# A nanobody against the protein component of ribonuclease P

The target is the protein component of ribonuclease P from Bacillota, and the sequence used may be one domain of it. This small protein assists the enzyme's RNA in trimming precursor tRNAs.

Target sequence: MEECILERLASKEDFRRVYAGGNLKYGRYVVVTALPVDEEIVRVGFSVGRKVGNAVTRNRIKRRMREIVRGVSPELAPGYHIVIGAKRSSAAASFADLRADLLKAMQGLRCLPRMMNGGENA

The binder is a nanobody, numbered sequentially along the chain rather than by an antibody scheme.

Starting nanobody: EVQLVESGGGLVQPGGSLRLSCTASGMISSINYMGWYRQAPGNQRELAATINTVGNTIYADSVKGRFTISRDKNTVYLQMNSLKPEDTAVYYCHLLDFGDGLDFDDYWGQGTQVTVSS

The two are predicted to dock like this:
Amino acid sequence: MEECILERLASKEDFRRVYAGGNLKYGRYVVVTALPVDEEIVRVGFSVGRKVGNAVTRNRIKRRMREIVRGVSPELAPGYHIVIGAKRSSAAASFADLRADLLKAMQGLRCLPRMMNGGENA
Amino acid sequence: EVQLVESGGGLVQPGGSLRLSCTASGMISSINYMGWYRQAPGNQRELAATINTVGNTIYADSVKGRFTISRDKNTVYLQMNSLKPEDTAVYYCHLLDFGDGLDFDDYWGQGTQVTVSS
């Protein structure tokens, strides 16, 4: 049974566990922390703190990050608990720039395989 | 307000050793990472080593076996052995404070030059 199941990571203790044991990658707009776990489930949580902006801004950034992750969920490596944190700089990022930054960080952590570069070489 | 106090660094011959230290003061959560990122001229800042409050360590492949990060409360140490010219960089202390798990902050030191040259 090799199905990848994407679920939410929402509790303070789950975030704490990921931060305590996980590997991390620092992007321009995000900080991604990923903890390998011995199960088929991929769980993703989002951390968008008050330094990112007011509630409207924070909800917008959280929604964008959620959309990005859902868009690549079939490609996610199984068996990770992942926390995606938004840096203050994310408030000014375009959706395309935020997406590129987040995916690069996840690829660097090996929780997302390298994707085709639009069929073009680099 | 969090403050990072860095020390160490300097000029050393290839094969030599240096020890960096960094102390964080202020209101800091129970789970955080402290360590060093380094930046050589013309390059992006990259992780060298970091350690969290429960002892989990992360090293760049380029420093594994040569660098050892350790931690005593809010002070972290980076022991750098068998130094090579490619280790020449500015080393920035970095604190990633996860708060209560739903909010985080990061802080950077002013940087410490490490130069490995004959």
């Amino acid at each position: 049974m090799e199905e990848c199941i994407l679920e939410r990571l929402a509790s303070k203790e789950d975030f704490r566990r990921v931060y305590a044991g996980g590997n991390l990658k620092y992007g321009r707009y995000v900080v991604v922390t990923a903890l390998p776990v011995d199960e088929e489930i991929v769980r993703v949580g989002f951390s968008v703190g008050r330094k990112v902006g007011n509630a409207v801004t924070r909800n917008r950034i959280k929604r964008r990050m959620r959309e990005i992750v859902r868009g690549v969920s079939p490609e996610l490596a199984p068996g990770y608990h992942i926390v995606i944190g938004a840096k203050r700089s994310s408030a000014a990022a375009s959706f395309a720039d935020l997406r590129a930054d987040l995916l690069k960080a996840m690829q660097g952590l090996r929780c997302l395989p390298r994707m085709m570069n639009g069929g073009e070489n680099a | 307000e969090v403050q990072l106090v860095e020390s160490g660094g300097g000029l050393v011959q290839p094969g030599g050793s240096l020890r960096l230290s960094c102390t964080a003061s202020g209101m800091i959560s129970s789970i955080n990472y402290m360590g060093w990122y380094r930046q050589a001229p013309g390059n992006q800042r990259e992780l060298a080593a970091t350690i969290n409050t429960v002892g989990n360590t992360i090293y760049a492949d380029s420093v594994k076996g040569r660098f050892t990060i350790s931690r005593d409360k809010n002070t972290v140490y980076l022991q750098m052995n068998s130094l090579k010219p490619e280790d020449t960089a500015v080393y920035y202390c970095h604190l990633l404070d996860f708060g209560d798990g739903l909010d985080f902050d990061d802080y950077w030191g002013q940087g410490t030059q490490v130069t490995v040259s004959s």

The site combines helix residues K12, F15, R16, Y19 and A20, the turn G21-G22, strand residues N23, L24, Y26, V31 and T33, and a second patch around S47 to K51 and G85 to R88. It is rich in positive charge, with greasy and aromatic surface between the charges.

In the starting model, CDR1 and CDR2 covered Y19 to L24, while CDR3 reached from K12 across to K87. Poses and rankings alike came from a structure prediction model, and no experiment has tested them.

## 1. Positions 58 and 104

The first variant, I to P at position 58 in CDR2 and F to I at position 104 in CDR3, ranked lower than the starting design, which stayed the reference. I58 had rested against the target's N23 and L24, and F104 against V31, G85, A86 and K87. The variant's pose was too uncertain to show what replaced those contacts. Proline's rigid ring restricts the backbone, which may have contributed.

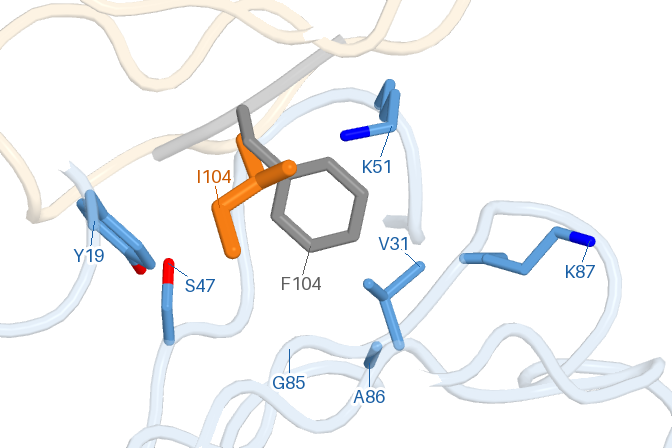
F to I at position 104, old side chain gray and new one orange, with target residues including V31, A86 and K87 in blue. Only one of the repeated predictions is pictured each time, with dashes for its possible hydrogen bonds; the text goes by what most predictions agree on, which may be fewer bonds.

## 2. Positions 52 and 58

N to H at position 52 and I to S at position 58, both in CDR2, gave a variant that ranked lower; the starting design remained the reference. The N52 side chain had hydrogen-bonded to the backbone of the target's A20, and I58 had covered N23 and L24. Neither new residue was placed reliably. Serine is small and polar, so it probably covers L24 less well than isoleucine.

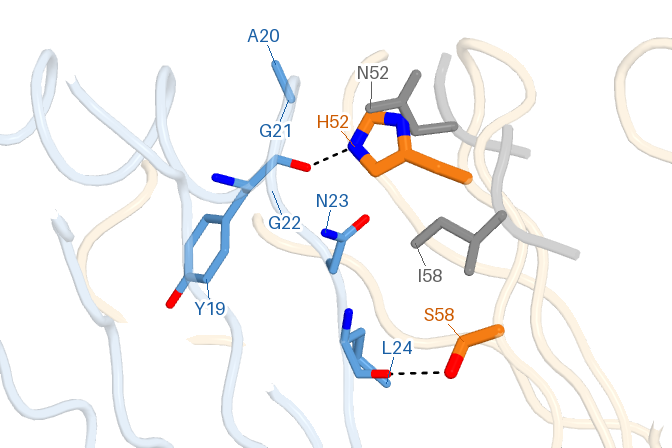
N to H at position 52 and I to S at position 58, with target residues including A20, N23 and L24.

## 3. Positions 53 and 54

With T to S at position 53 and V to I at position 54, the variant ranked level with the reference and was not carried forward. Position 53 had no lasting contact before or after, and I54 stayed against the target's A20 as V54 had. Elsewhere, N56 lost its hydrogen bond to the G22 backbone and L102 its contact with K12. Both swaps are chemically mild, which may be why so little changed.

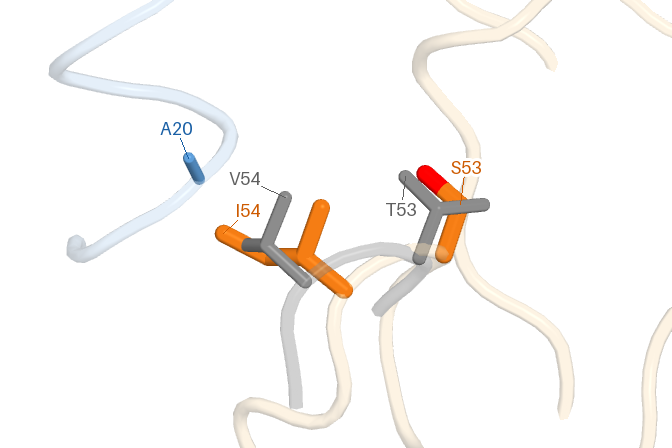
V to I at position 54 and T to S at position 53, beside target residue A20.

## 4. Positions 94 and 105

H to S at position 94 and D to K at position 105, both in CDR3, produced a variant that ranked far lower, so the reference stood. H94 had sat against the target's Y26, while D105 had only grazed K51. The new pose could not be trusted in detail. Lysine at 105 puts a positive charge near the positive K51, a likely source of repulsion, though the loss of H94 may matter as much.

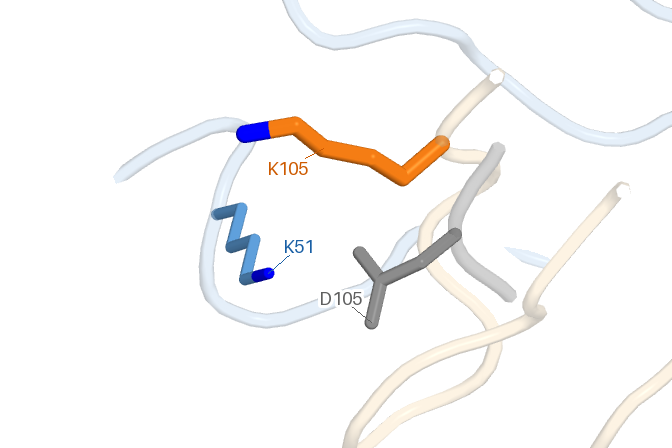
D to K at position 105, near target residue K51.

## 5. Positions 52 and 98

N to W at position 52 and F to S at position 98 made a variant that also ranked far lower, leaving the reference unchanged. N52 had supplied its side-chain hydrogen bond to the A20 backbone, and F98 had lain against the target's Y19. No dependable contacts could be read for W52 or S98. Serine lacks the broad aromatic face that F98 offered Y19, which plausibly hurt.

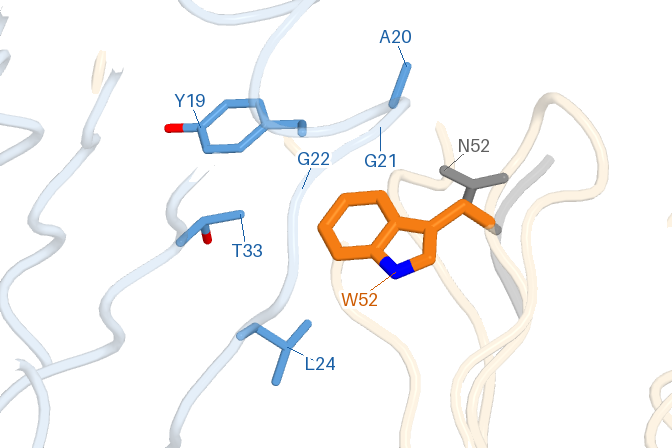
N to W at position 52, laid onto the earlier design's pose, with target residues including Y19, A20 and G22.

## 6. Positions 96 and 100

The next variant, L to Y at position 96 and D to E at position 100, ranked lower and was set aside. L96 had touched the target's L24 and V31 lightly; D100 had formed a salt bridge with K12. The model was unsure where the new side chains went. Glutamate keeps the negative charge, so lost charge cannot be the explanation; both new side chains are larger, and may have fitted poorly.

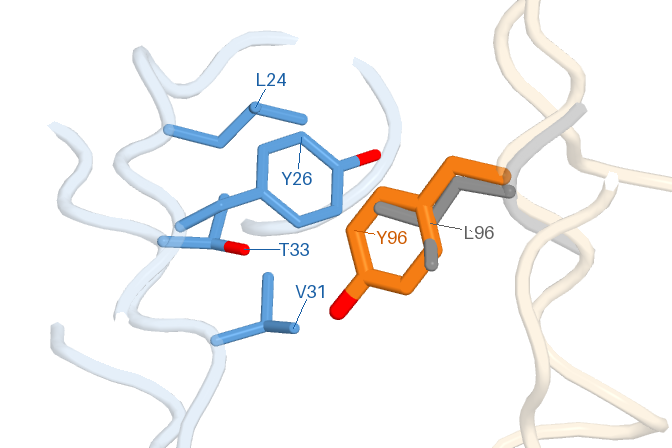
L to Y at position 96, with target residues L24, Y26, V31 and T33.

## 7. Positions 54 and 101

V to M at position 54 and G to A at position 101 gave a variant that ranked higher, and it became the new reference. A101 kept the backbone hydrogen bond to the target's Y19 and newly touched K12 and R16. M54 met A20 more lightly than V54 had, and I31 lost its contact with Y19. The methyl group added at 101 may have helped, but the two mutations were never separated.

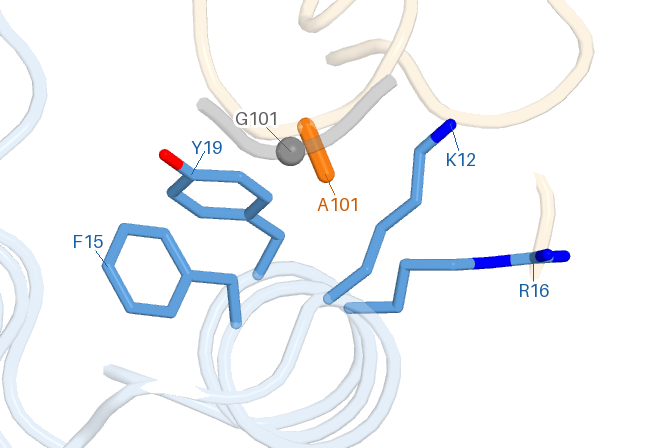
G to A at position 101, with target residues K12, F15, R16 and Y19.

## 8. Positions 56 and 105

Built on that new reference, N to R at position 56 with D to E at position 105 ranked lower and was not kept. The R56 side chain held the hydrogen bond to the G22 backbone and added others to the G21 backbone and to N23. E105 rested more fully on the target's K51. The one recorded loss was N52's hydrogen bond to the Y19 backbone. These contacts do not account for the result.

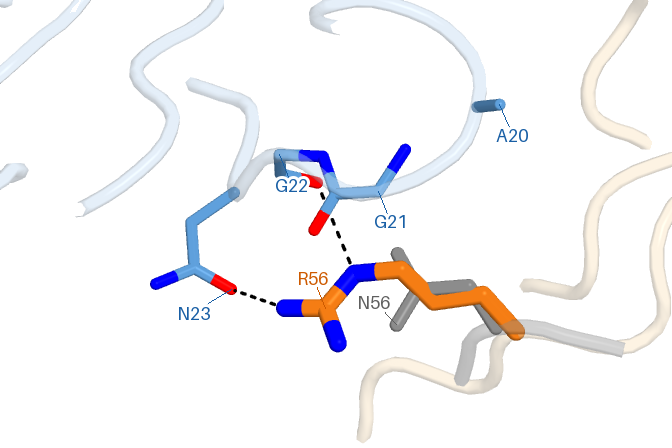
N to R at position 56, with target residues A20, G21, G22 and N23.

## 9. Positions 98 and 101

A variant with F to Y at position 98 and A to D at position 101 ranked lower, and the reference held. F98 had lain against the target's Y19; A101 had touched K12 and R16 while its backbone bonded to Y19. The replacements had no reliable placement. A negative charge beside K12 and R16 might have been expected to suit, so simple charge matching does not explain the drop.

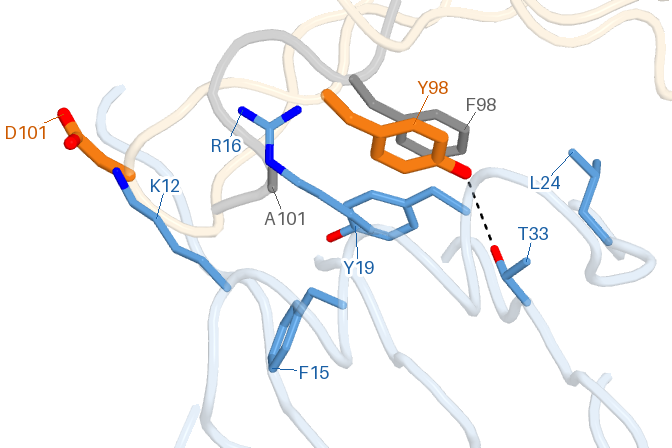
F to Y at position 98 and A to D at position 101, with target residues including K12, R16 and Y19.

## 10. Positions 56 and 58

N to Q at position 56 and I to L at position 58 yielded a variant that ranked far lower; the reference was retained. The N56 side chain had hydrogen-bonded to the G22 backbone, next to I58's contact with the target's N23 and L24. Neither contact could be confirmed afterwards. Glutamine keeps the amide and leucine the greasiness, so the size of the drop remains unexplained.

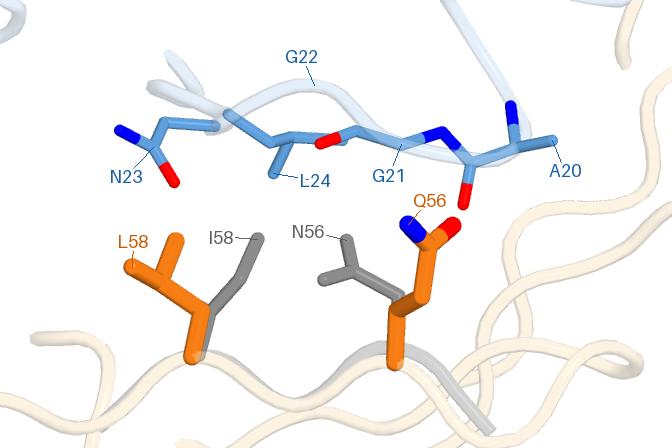
N to Q at position 56 and I to L at position 58, laid onto the earlier design's pose, with target residues including G22, N23 and L24.

## 11. Positions 54, 101 and 104

This variant returned positions 54 and 101 to their starting residues, M to V and A to G, and added F to W at position 104. It ranked lower and was dropped. F104 had filled the patch formed by the target's V31, G85, A86 and K87, but the pose of W104 was doubtful. Tryptophan's extra bulk may not fit there, although the two reversions could account for the loss themselves.

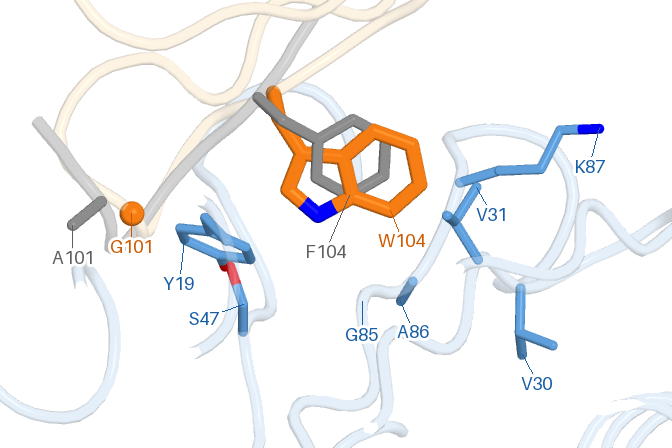
F to W at position 104 and A to G at position 101, with target residues including V31, A86 and K87.

## 12. Positions 56 and 106

N to D at position 56 and D to S at position 106 put the variant far lower in rank than the reference, which did not change. N56 had bonded to the G22 backbone through its side chain, and D106 had hydrogen-bonded to the target's Y26. Neither interaction could be traced in the new model. Serine is shorter than aspartate and uncharged, so it may not have kept the bond to Y26.

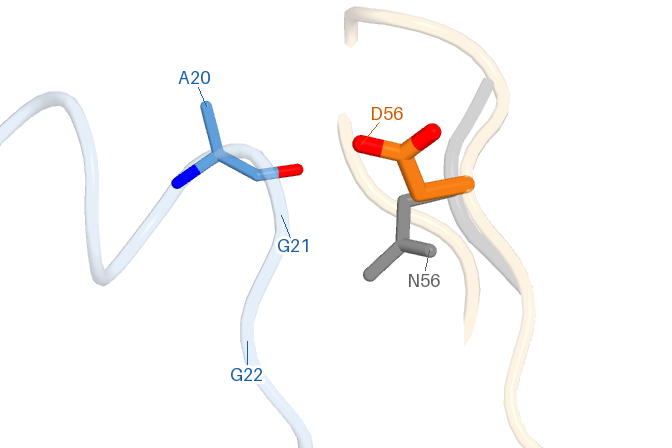
N to D at position 56, laid onto the earlier design's pose, with target residues A20, G21 and G22.

## 13. Positions 30, 31 and 52

S to G at position 30, I to L at position 31 and N to Y at position 52 together ranked far lower, and the reference was kept. S30 had brushed the target's R16 and I31 had rested on it, while the N52 side chain had bonded to the Y19 and A20 backbones. The new arrangement was unclear. Tyrosine is much bulkier than asparagine and probably disrupts that tight polar contact.

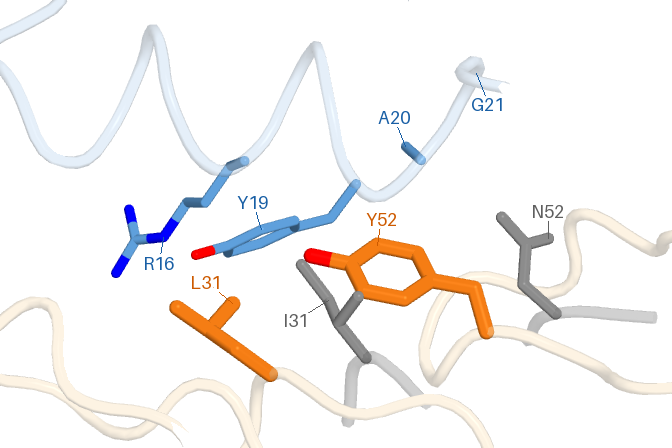
N to Y at position 52 and I to L at position 31, with target residues R16, Y19, A20 and G21.

## 14. Positions 104 and 106

With F to V at position 104 and D to G at position 106, the variant ranked lower and went no further. V104 still reached the target's V31, G85, A86 and K87. Glycine has no side chain to replace D106's hydrogen bond to Y26, a probable part of the cost. Hydrogen bonds from N52 to Y19, N56 to G22 and A101 to Y19 also disappeared, while D105 gained contact with K87.

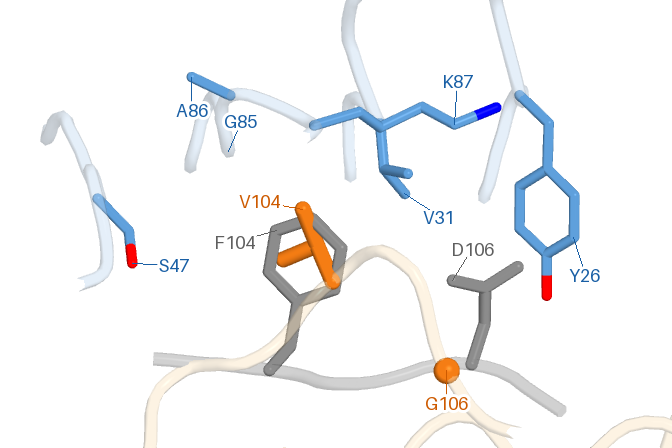
F to V at position 104 and D to G at position 106, with target residues including Y26, V31 and K87.

## 15. Positions 100, 103 and 106

D to S at position 100, D to T at position 103 and D to R at position 106 gave a variant that ranked far lower, so the reference stayed. D100 had lightly touched the target's K12, D103 had rested on G49, and D106 had bonded to Y26. No trustworthy replacement contacts emerged. The swaps strip negative charge from a loop facing a basic surface, which likely weakened the predicted attraction.

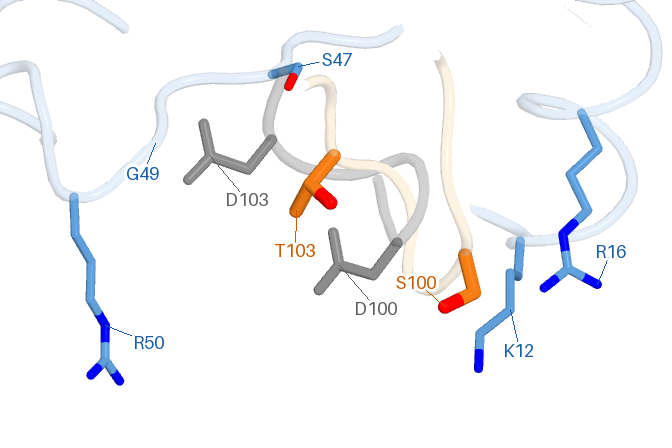
D to T at position 103 and D to S at position 100, with target residues including K12, G49 and R50.

## 16. Positions 30, 58 and 105

S to G at position 30, I to M at position 58 and D to E at position 105 produced a variant that ranked higher and became the reference. M58 kept the contacts with the target's N23 and L24, and E105 still only skimmed K51. G30 gave up its faint touch on R16, but neighboring I31 gained Y19 and A20, and the D100 backbone bonded to R16. Glycine's flexibility may have let I31 settle; the three mutations cannot be ranked individually.

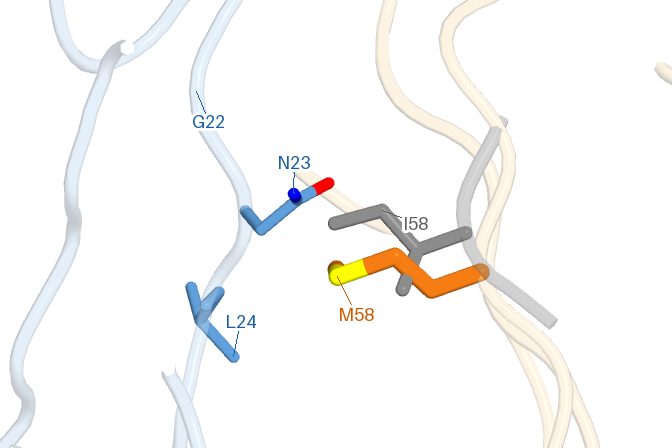
I to M at position 58, with target residues G22, N23 and L24.

## 17. Positions 33 and 56

Y to F at position 33 and N to R at position 56 ranked far higher than the reference and replaced it. F33 lost the tyrosine's hydrogen bond to the G22 backbone but stayed against the target's L24. The R56 side chain bonded to the G21 and G22 backbones and to N23, where N56 had only brushed A20 and G21. Arginine's long polar side chain probably more than repaid the lost hydroxyl, though F33 may also have contributed. Why R56 accompanied a drop earlier is unresolved.

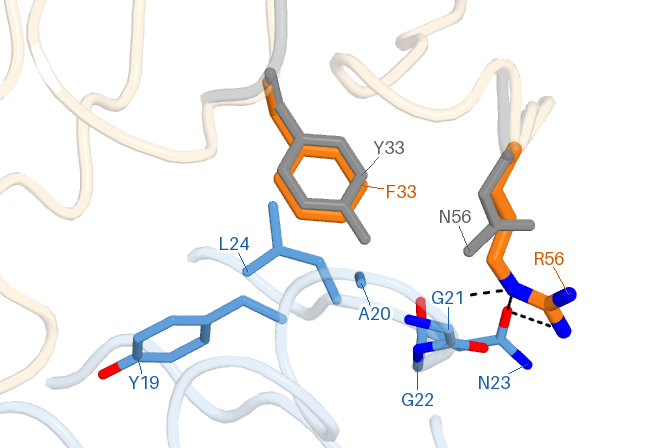
N to R at position 56 and Y to F at position 33, with target residues including G21, G22, N23 and L24.

## The final design

The overall best design was this last variant, which ranked far higher than the start and had a confidently modelled interface. It carries G30, F33, M54, R56, M58, A101 and E105.

Final nanobody: EVQLVESGGGLVQPGGSLRLSCTASGMISGINFMGWYRQAPGNQRELAATINTMGRTMYADSVKGRFTISRDKNTVYLQMNSLKPEDTAVYYCHLLDFGDALDFEDYWGQGTQVTVSS

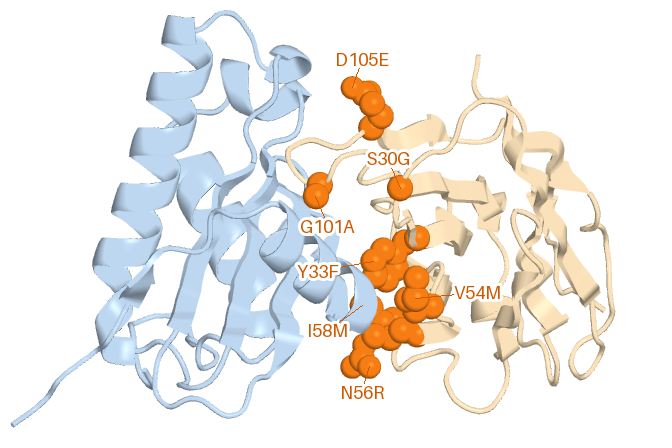
The whole final complex, target pale blue and binder pale orange, with side chains that differ from the start as orange spheres.

## What this site asks of a binder

The predictions favor a compact polar residue at position 52: asparagine reaches the target's Y19 and A20 backbones, and variants with histidine, tryptophan or tyrosine all ranked lower, always alongside other mutations. At 56, arginine belongs to the best design, but its value seems to depend on its partners; glutamine and aspartate appeared only in far weaker predictions.

Greasy side chains are favored at 33 and 58, over L24 and N23. Methionine works at 58, while proline, serine and leucine came with losses that were never isolated. Phenylalanine remains the favored choice at 98, against Y19, and at 104, in the V31 to K87 patch. Alanine at 101 looks preferable to glycine or aspartate, with the same caution about paired changes.

Around the basic K12 and K51, the predictions favor keeping the aspartates at 100 and 103, and avoiding lysine at 105, where aspartate or glutamate is accepted. D106 is best left to bond with Y26, since serine, glycine and arginine there all accompanied lower rankings.